# Designing a minibinder against Arp2/3 complex subunit 3

The binder covered a surface of actin-related protein 2/3 complex subunit 3, from Neoptera, where the amino-terminal loop met helical segments distant in sequence. Aromatic side chains lined much of this surface, with positively charged groups among them.

Target sequence: MPAFHSSFLKPLEIIGNTAILPIKTQFTGPAPLDVSQDTDIIDEALYYFRANVFFRTYEIKSEADRLLIYITLYITECLKKLQRCSNKSQGQNEMYSLAISRFDIPGDPGFPLNSVYGKPQSQKEADFLRGYLTQVRQETGLRVCEKVFGEDGKPSKWWLCFAKRKFMDKSLSGPGQ

The starting minibinder had 72 residues: PSKFPEDEEIIIFILVAFFSEMKAEDPSSVQKFLEDKEEVEELAKELGVKSAEQLIEYAKKALERIKEEEEQ

Folding the sequences together gives this model.
């Protein structure tokens, strides 16, 4: 069965070998702005998530796939937290806390996919990437919470049932190098 | 909500994932799900599928793919 890959094949900016793509967000950070964009990499990751999360292996076909992989792993972390939440308000609080907690980026010893991700070439690039991924985490958490709790505020089993899946046998919440 | 066009392949693969999880928990759970009209309608709405009938057609294809994988 084929895995689903990012369509954003022509990024304007790359750090290490990970694409820096525009995202639609109100969260402050260094993400590029593209007002003409209807869908972003986070929309793409959410669309593919329930199909892709099942794969224990995944061929990386582009720098955008590396960002897609990161978001896919992060959605899993979001679902792990949200399965313990009773309502949307609690979920929003958990997603805020998760997004801003300390995390590893490519090059850090704890990052689970260092073997296939390139590290930033300078501290300036590392700082940019950390700020960018913070923005990505914040926006992803917001959108996952909307998927899980929807308009009726009841937790969705159609999302939460994937919380224990381990895309590529990796996890952002533990040493998975 | 998805901004992407409906894609039969993605929907079928999502159903493969759902049904594989259900079978791992309880081998009879997929049949019970397909017999529960309210559950089928709920999932159709969740996936943006036009109707419960259309979801069942996708589900049949998903089960065929699961059977093919079990035979490999």
């Amino acid at each position: 069965m084929p895995a689903f890959h990012s369509s954003f094949l022509k990024p304007l900016e790359i750090i290490g070998n990970t694409a820096i793509l525009p995202i639609k967000t109100q969260f402050t950070g260094p993400a590029p702005l593209d007002v003409s964009q209807d869908t972003d990499i986070i929309d793409e990751a959410l669309y593919y998530f329930r199909a892709n999360v099942f794969f224990r292996t995944y061929e990386i076909k582009s720098e955008a796939d590396r960002l897609l992989i990161y978001i896919t792993l992060y959605i899993t972390e979001c679902l792990k937290k949200l399965q313990r939440c009773s309502n949307k308000s609690q979920g929003q609080n958990e997603m805020y806390s998760l997004a801003i907690s300390r995390f590893d980026i490519p090059g850090d010893p704890g990052f689970p996919l260092n073997s296939v991700y390139g590290k930033p070439q300078s501290q300036k690039e590392a700082d940019f990437l950390r700020g960018y991924l913070t923005q990505v985490r914040q926006e992803t958490g917001l959108r996952v919470c909307e998927k899980v709790f929807g308009e009726d505020g009841k937790p969705s089993k159609w999302w939460l049932c994937f919380a224990k899946r381990k895309f590529m046998d990796k996890s952002l919440s533990g040493p998975g190098q | 909500p998805s901004k992407f066009p409906e894609d039969e392949e993605i929907i079928i693969f999502i159903l493969v994932a759902f049904f594989s999880e259900m079978k791992a928990e309880d081998p009879s759970s997929v049949q019970k799900f397909l017999e529960d009209k309210e559950e089928v309608e709920e999932l159709a709405k969740e996936l943006g599928v036009k109707s419960a009938e259309q979801l069942i057609e996708y589900a049949k294809k998903a089960l065929e793919r699961i059977k093919e994988e079990e035979e490999q």

Binder helix 1 lay across target M1, F4, Y47, Y48, R50, A51, F54 and F162, while helix 3 met target R50, K157, W158 and W159. All structures and outcomes described here came from computational prediction, and none was measured. Each design was compared with its parent, the best design up to that point.

## L43I+E46D

The modeled complex suggested that L43I+E46D left binding about unchanged, and the parent was retained. In binder helix 3, I43 still rested against target W158. The shorter D46 kept the salt bridge to target R50 but lost contact with W158 and the hydrogen bond to W159. Those contacts may have been dispensable, or offset by new ones elsewhere.

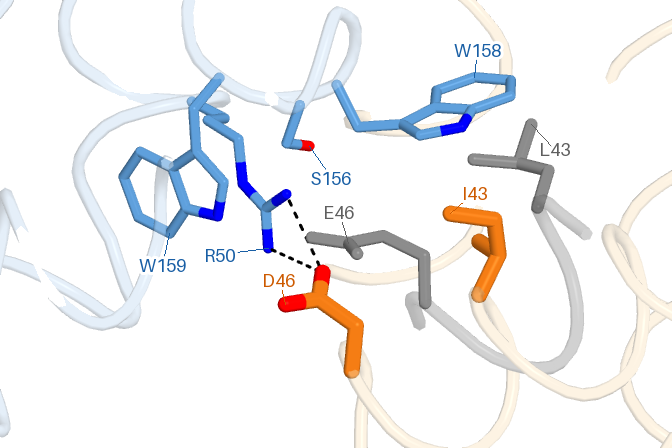
L43I+E46D is shown with old side chains in gray, new ones in orange, and target R50, S156, W158 and W159 in blue. The close-ups each come from a single predicted structure, whose polar contacts are dashed; only those that persist from model to model count as bonds in the text.

## I10V

Once I10V was in the sequence, predicted affinity was higher, and this design became the parent. Valine in binder helix 1 touched target F4, Y47 and Y48, as isoleucine had. Binder D7 gained packing and a backbone hydrogen bond with target Y47, and binder K3 formed a salt bridge with target D43. The smaller side chain may have let this end of the helix settle closer.

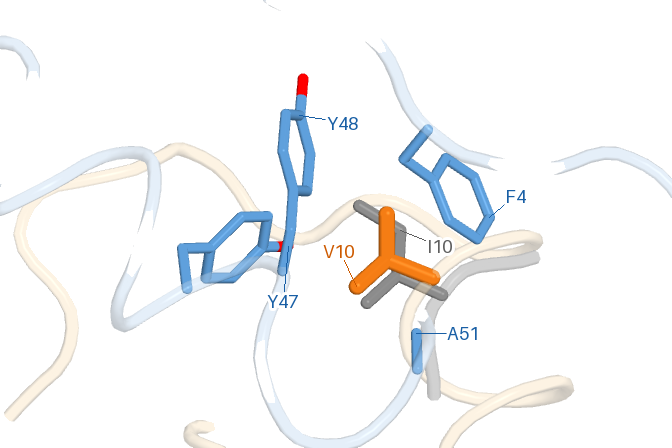
I10V is shown with target F4, Y47, Y48 and A51.

## E6H

Computed affinity following E6H turned out about the same, so the edit was not kept. Binder E6, in helix 1, had only grazed target Y47, and histidine made no lasting contact. The recently gained K3 and D7 contacts also disappeared, casting doubt on their importance to the binder.

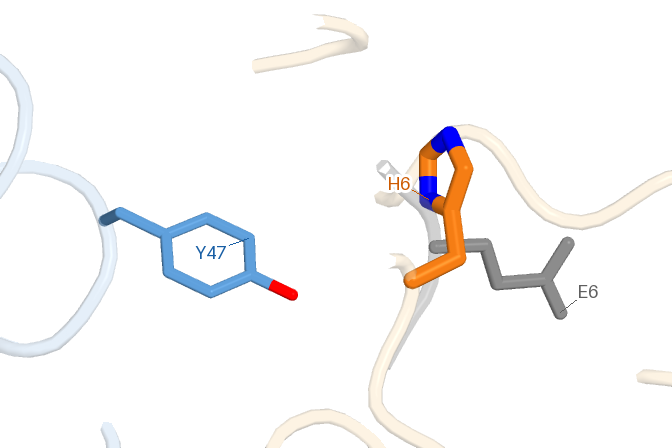
E6H is shown beside target Y47.

## P1A+E42N+L43M

The P1A+E42N+L43M variant's predicted affinity sank below the parent's. In binder helix 3, N42 lost the glutamate's hydrogen bond and packing with target W158, while M43 still touched that ring. The binder's first residue lost a marginal contact with target K147. A poorer fit around W158 was a plausible cause, although no edit was isolated.

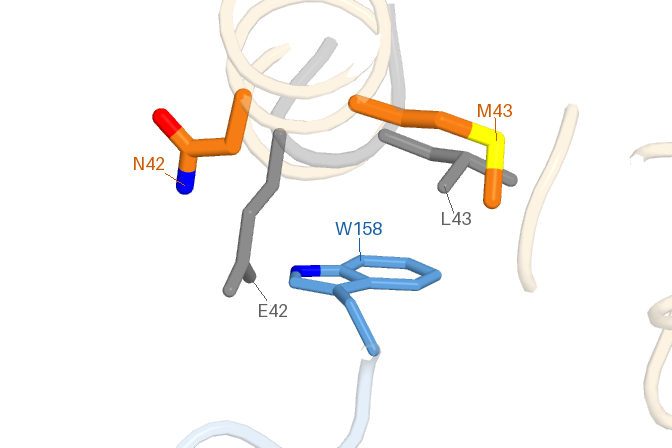
E42N+L43M is shown with target W158.

## D7F+E42W

The effect of D7F+E42W was to lower predicted affinity sharply. Binder D7 and E42 had hydrogen-bonded to target Y47 and W158, respectively, and both became bulky aromatics. The variant could not be placed reliably on the target, so no new contacts were available to explain the loss.

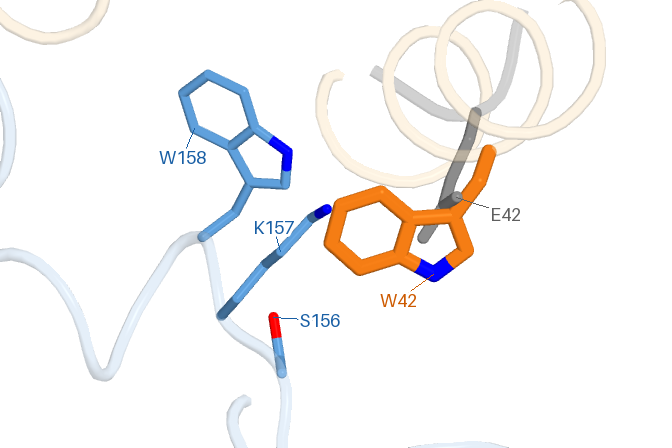
E42W is shown with target S156, K157 and W158.

## E6T+R65P

By the model's reckoning, E6T+R65P gave a weaker binder than the parent. Neither new residue held a target contact, but the binder's opening loop traded contacts with target D43 and E44 for others with target F4, S7 and Y48. Proline, which lacks a backbone amide hydrogen, may also have disturbed binder helix 4.

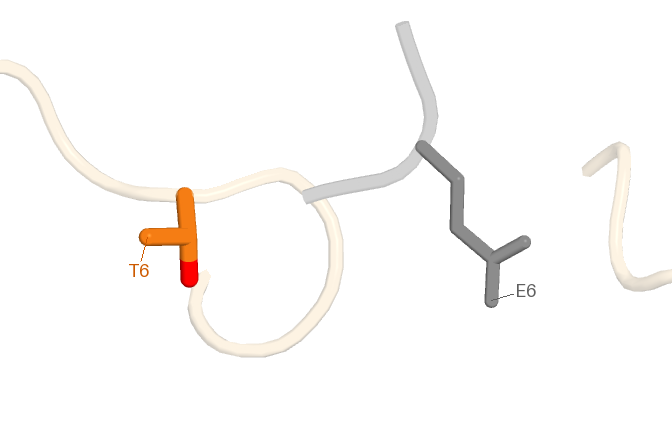
E6T is shown with the old binder laid onto the new pose and no target residue near enough to draw.

## M22P+L43G

The modeled complex suggested that M22P+L43G loosened binding greatly. Glycine at binder position 43 gave up nearly all of leucine's contact with target W158, although binder L15 and L47 now reached that ring. Position 22 made no persistent contact before or after. Proline and glycine both tend to destabilize helices, so damage to helices 1 and 3 may have compounded the lost packing.

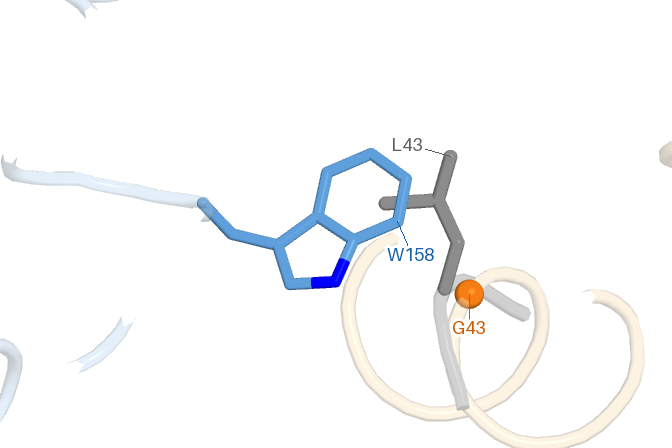
L43G is shown beside target W158.

## F4E+F33V+E46S

With F4E+F33V+E46S in the sequence, predicted affinity was lower. The binder's loop residue F4 had lain against target T39, D43, E44 and Y47, whereas glutamate only brushed Y47. Binder S46 hydrogen-bonded to target R50 but lost the salt bridge and the bond to W159, while V33 in helix 2 made fuller contact with target W158. The pose also shifted, making the loss hard to assign.

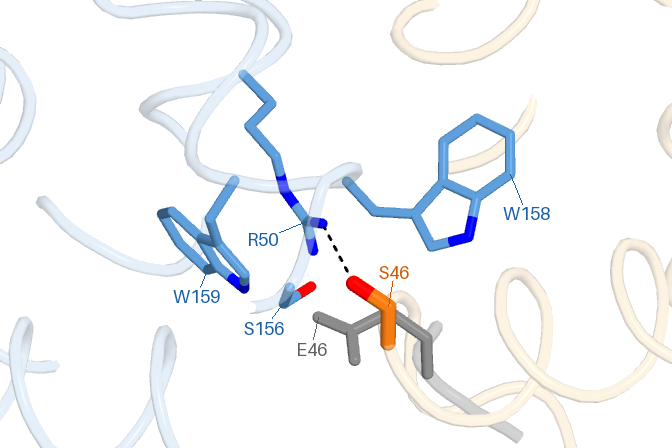
E46S is shown with target R50, S156, W158 and W159.

## E21I+R65E

Computed affinity following E21I+R65E turned out far higher, and both edits were carried forward. Binder E21, in helix 1, had touched target F54 and formed a salt bridge with R165. Isoleucine gave up that bridge and nestled against target F54, C161 and F162, a patch suited to a nonpolar side chain. Binder position 65 remained without a stable contact, so E21I was the likelier cause, though it was not tested alone.

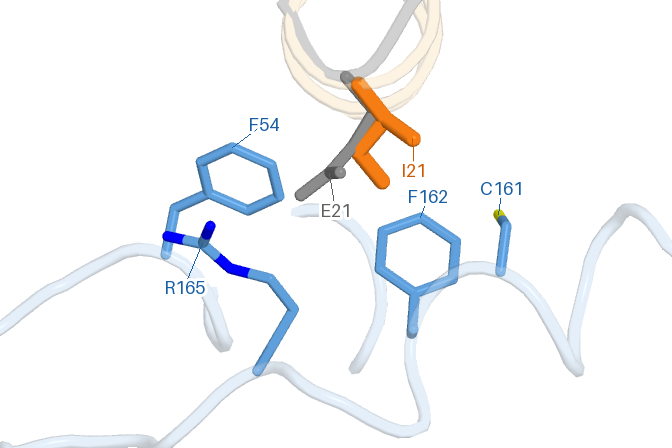
E21I is shown with target F54, C161, F162 and R165.

## F18W

The F18W variant's predicted affinity fell below that of the new parent. Tryptophan in binder helix 1 kept phenylalanine's contacts with target W158, C161 and F162 and added K157. The contacts did not explain the decline, though the larger ring may have fitted less comfortably.

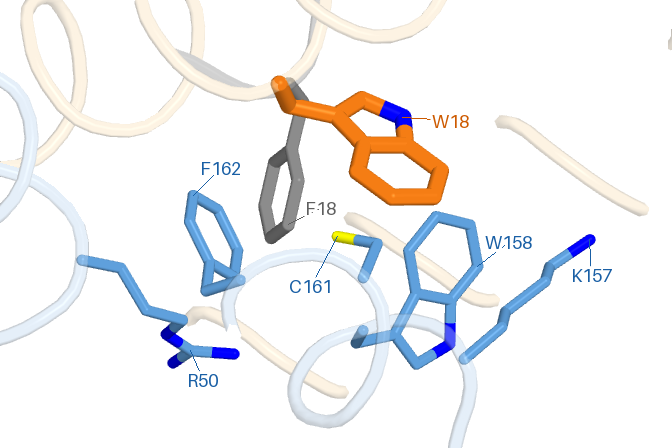
F18W is shown with target R50, K157, W158, C161 and F162.

## S20R+E42K+E46K

S20R+E42K+E46K lowered the binder's predicted affinity steeply. Binder K42 lost its hold on target W158, and K46 paired with target E151 in place of R50, also losing the bond to W159. The salt bridge from binder E39 to target K157 disappeared, while binder R20 gained packing against target F54. Reversing the charges on helix 3 probably spoiled its match to the target's basic residues.

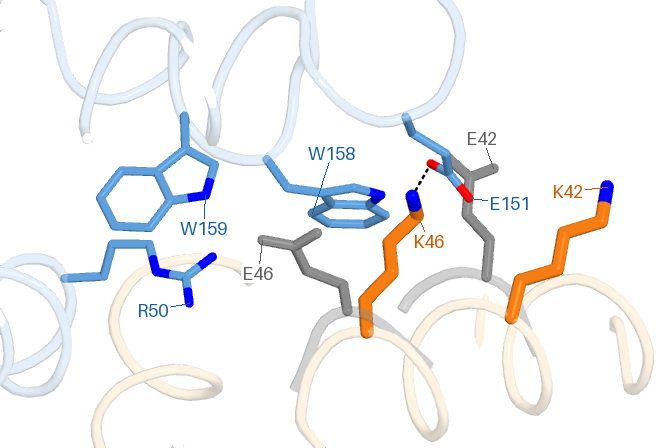
E42K+E46K is shown with target R50, E151, W158 and W159.

## V10D

By the model's reckoning, V10D made a far weaker binder than the parent. Binder V10 had sat among target F4, Y47 and Y48, and with aspartate no dependable pose emerged. The likely reason was the cost of stripping water from a charged group to bury it among aromatic rings.

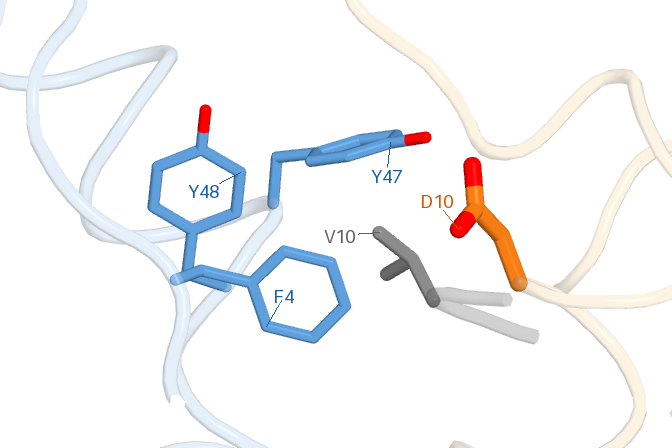
V10D is shown with target F4, Y47 and Y48.

## A17N

The modeled complex suggested that A17N made little difference to binding, and the parent stayed. Asparagine in binder helix 1 preserved alanine's contacts with target F54 and F162 and added hydrogen bonds to the backbone of target R50 and A51. These bonds may only have repaid the cost of burying a polar amide.

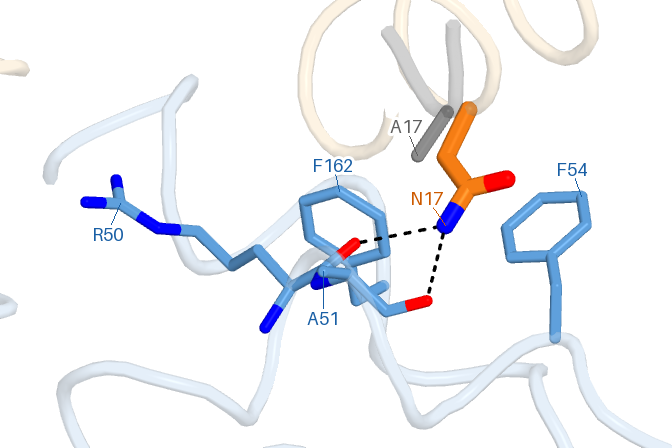
A17N is shown with target R50, A51, F54 and F162.

## I14S+A17N+E42D

Once I14S+A17N+E42D was in the sequence, predicted affinity was higher, and this design became the parent. Binder S14 kept contact with target R50 but released A51, while N17 again bonded to the backbone of both. Binder D42 retained the hydrogen bond to target W158, and binder M22 and E46 gained packing against target W158 and R50, respectively. Since A17N alone had been neutral, the gain appeared to need at least one other edit. Serine, a helical turn away, may have made room for the asparagine.

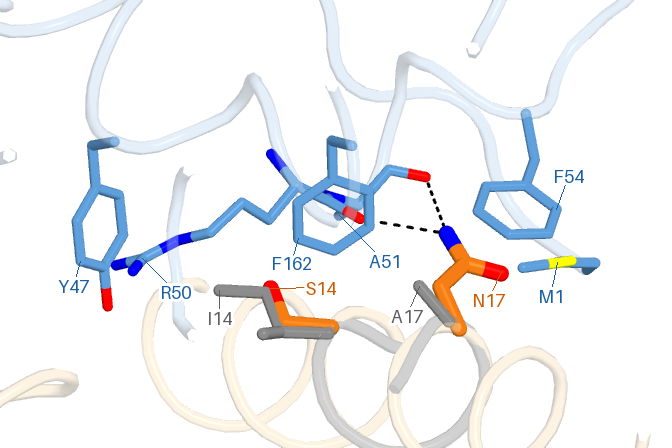
I14S+A17N is shown with target M1, Y47, R50, A51, F54 and F162.

## I11A+F13A+F18I

Computed affinity following I11A+F13A+F18I was about level with the parent's, and these helix 1 edits were not kept. Binder position 11 had no regular contact either way. A13 still reached target M1 and F4, exchanging P2 for A51, and I18 held target W158 and F162 while losing R50 and C161. Neither binder ring seemed essential in this combination.

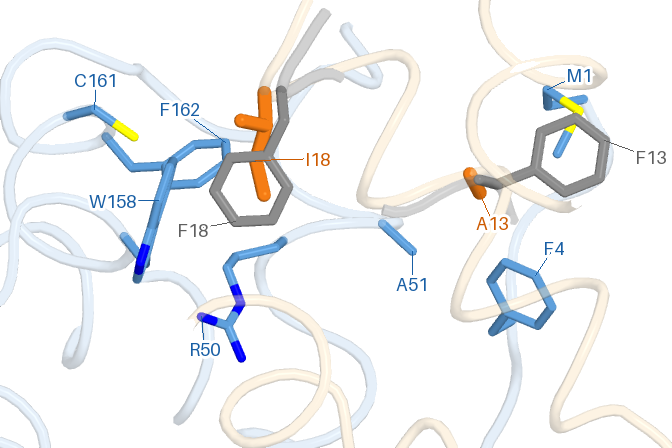
F13A+F18I is shown with target M1, F4, R50, A51, W158, C161 and F162.

## N17L

The N17L variant's predicted affinity sank far below the parent's. Leucine touched target A51 and F54 but could not reproduce asparagine's hydrogen bonds to the target backbone, and binder S14 lost contact with target R50. Because alanine had served without those bonds in an earlier parent, leucine's bulk may have mattered too, or the bonds may have counted for more beside S14.

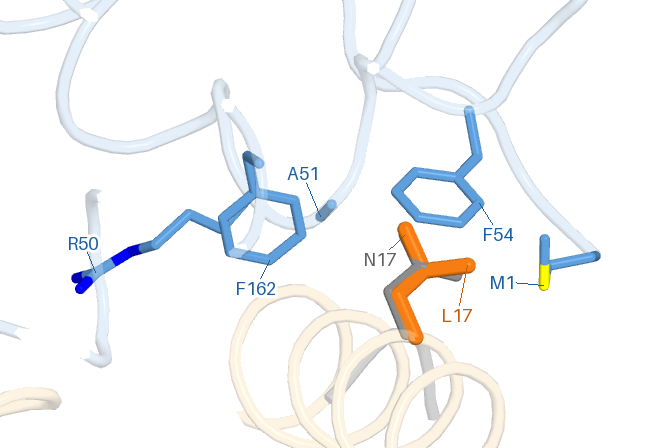
N17L is shown with target M1, R50, A51, F54 and F162.

## I10V+I14S+A17N+E21I+E42D+R65E

The best design combined these edits, had a confidently modeled interface, and was predicted to bind far more strongly than the start.

Final sequence: PSKFPEDEEVIIFSLVNFFSIMKAEDPSSVQKFLEDKEEVEDLAKELGVKSAEQLIEYAKKALEEIKEEEEQ

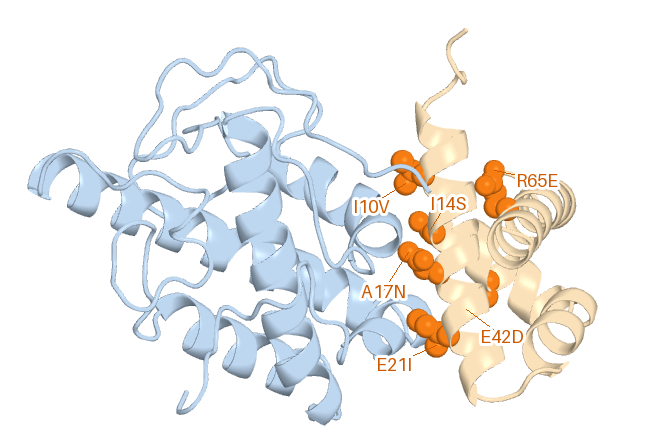
The final complex is shown with the target in pale blue, the binder in pale orange, and side chains that differ from the start as orange spheres.

On binder helix 1, the predictions favored branched nonpolar side chains against the target's aromatic patches: valine at position 10 for target F4, Y47 and Y48, and isoleucine at 21 for target F54, C161 and F162. Between them, they favored a small serine at 14 together with an asparagine at 17 that bonded to the target backbone. Phenylalanine suited position 18, and isoleucine was tolerated there alongside other edits.

On helix 3, they favored leucine or isoleucine at 43 against target W158, and acidic residues at 39, 42 and 46 facing target K157, W158 and R50. They disfavored aspartate at binder position 10, leucine at 17 and tryptophan at 18. On the less direct evidence of combined edits, they also argued against lysines at 42 and 46, loss of the binder's F4 ring, and proline or glycine within its helices.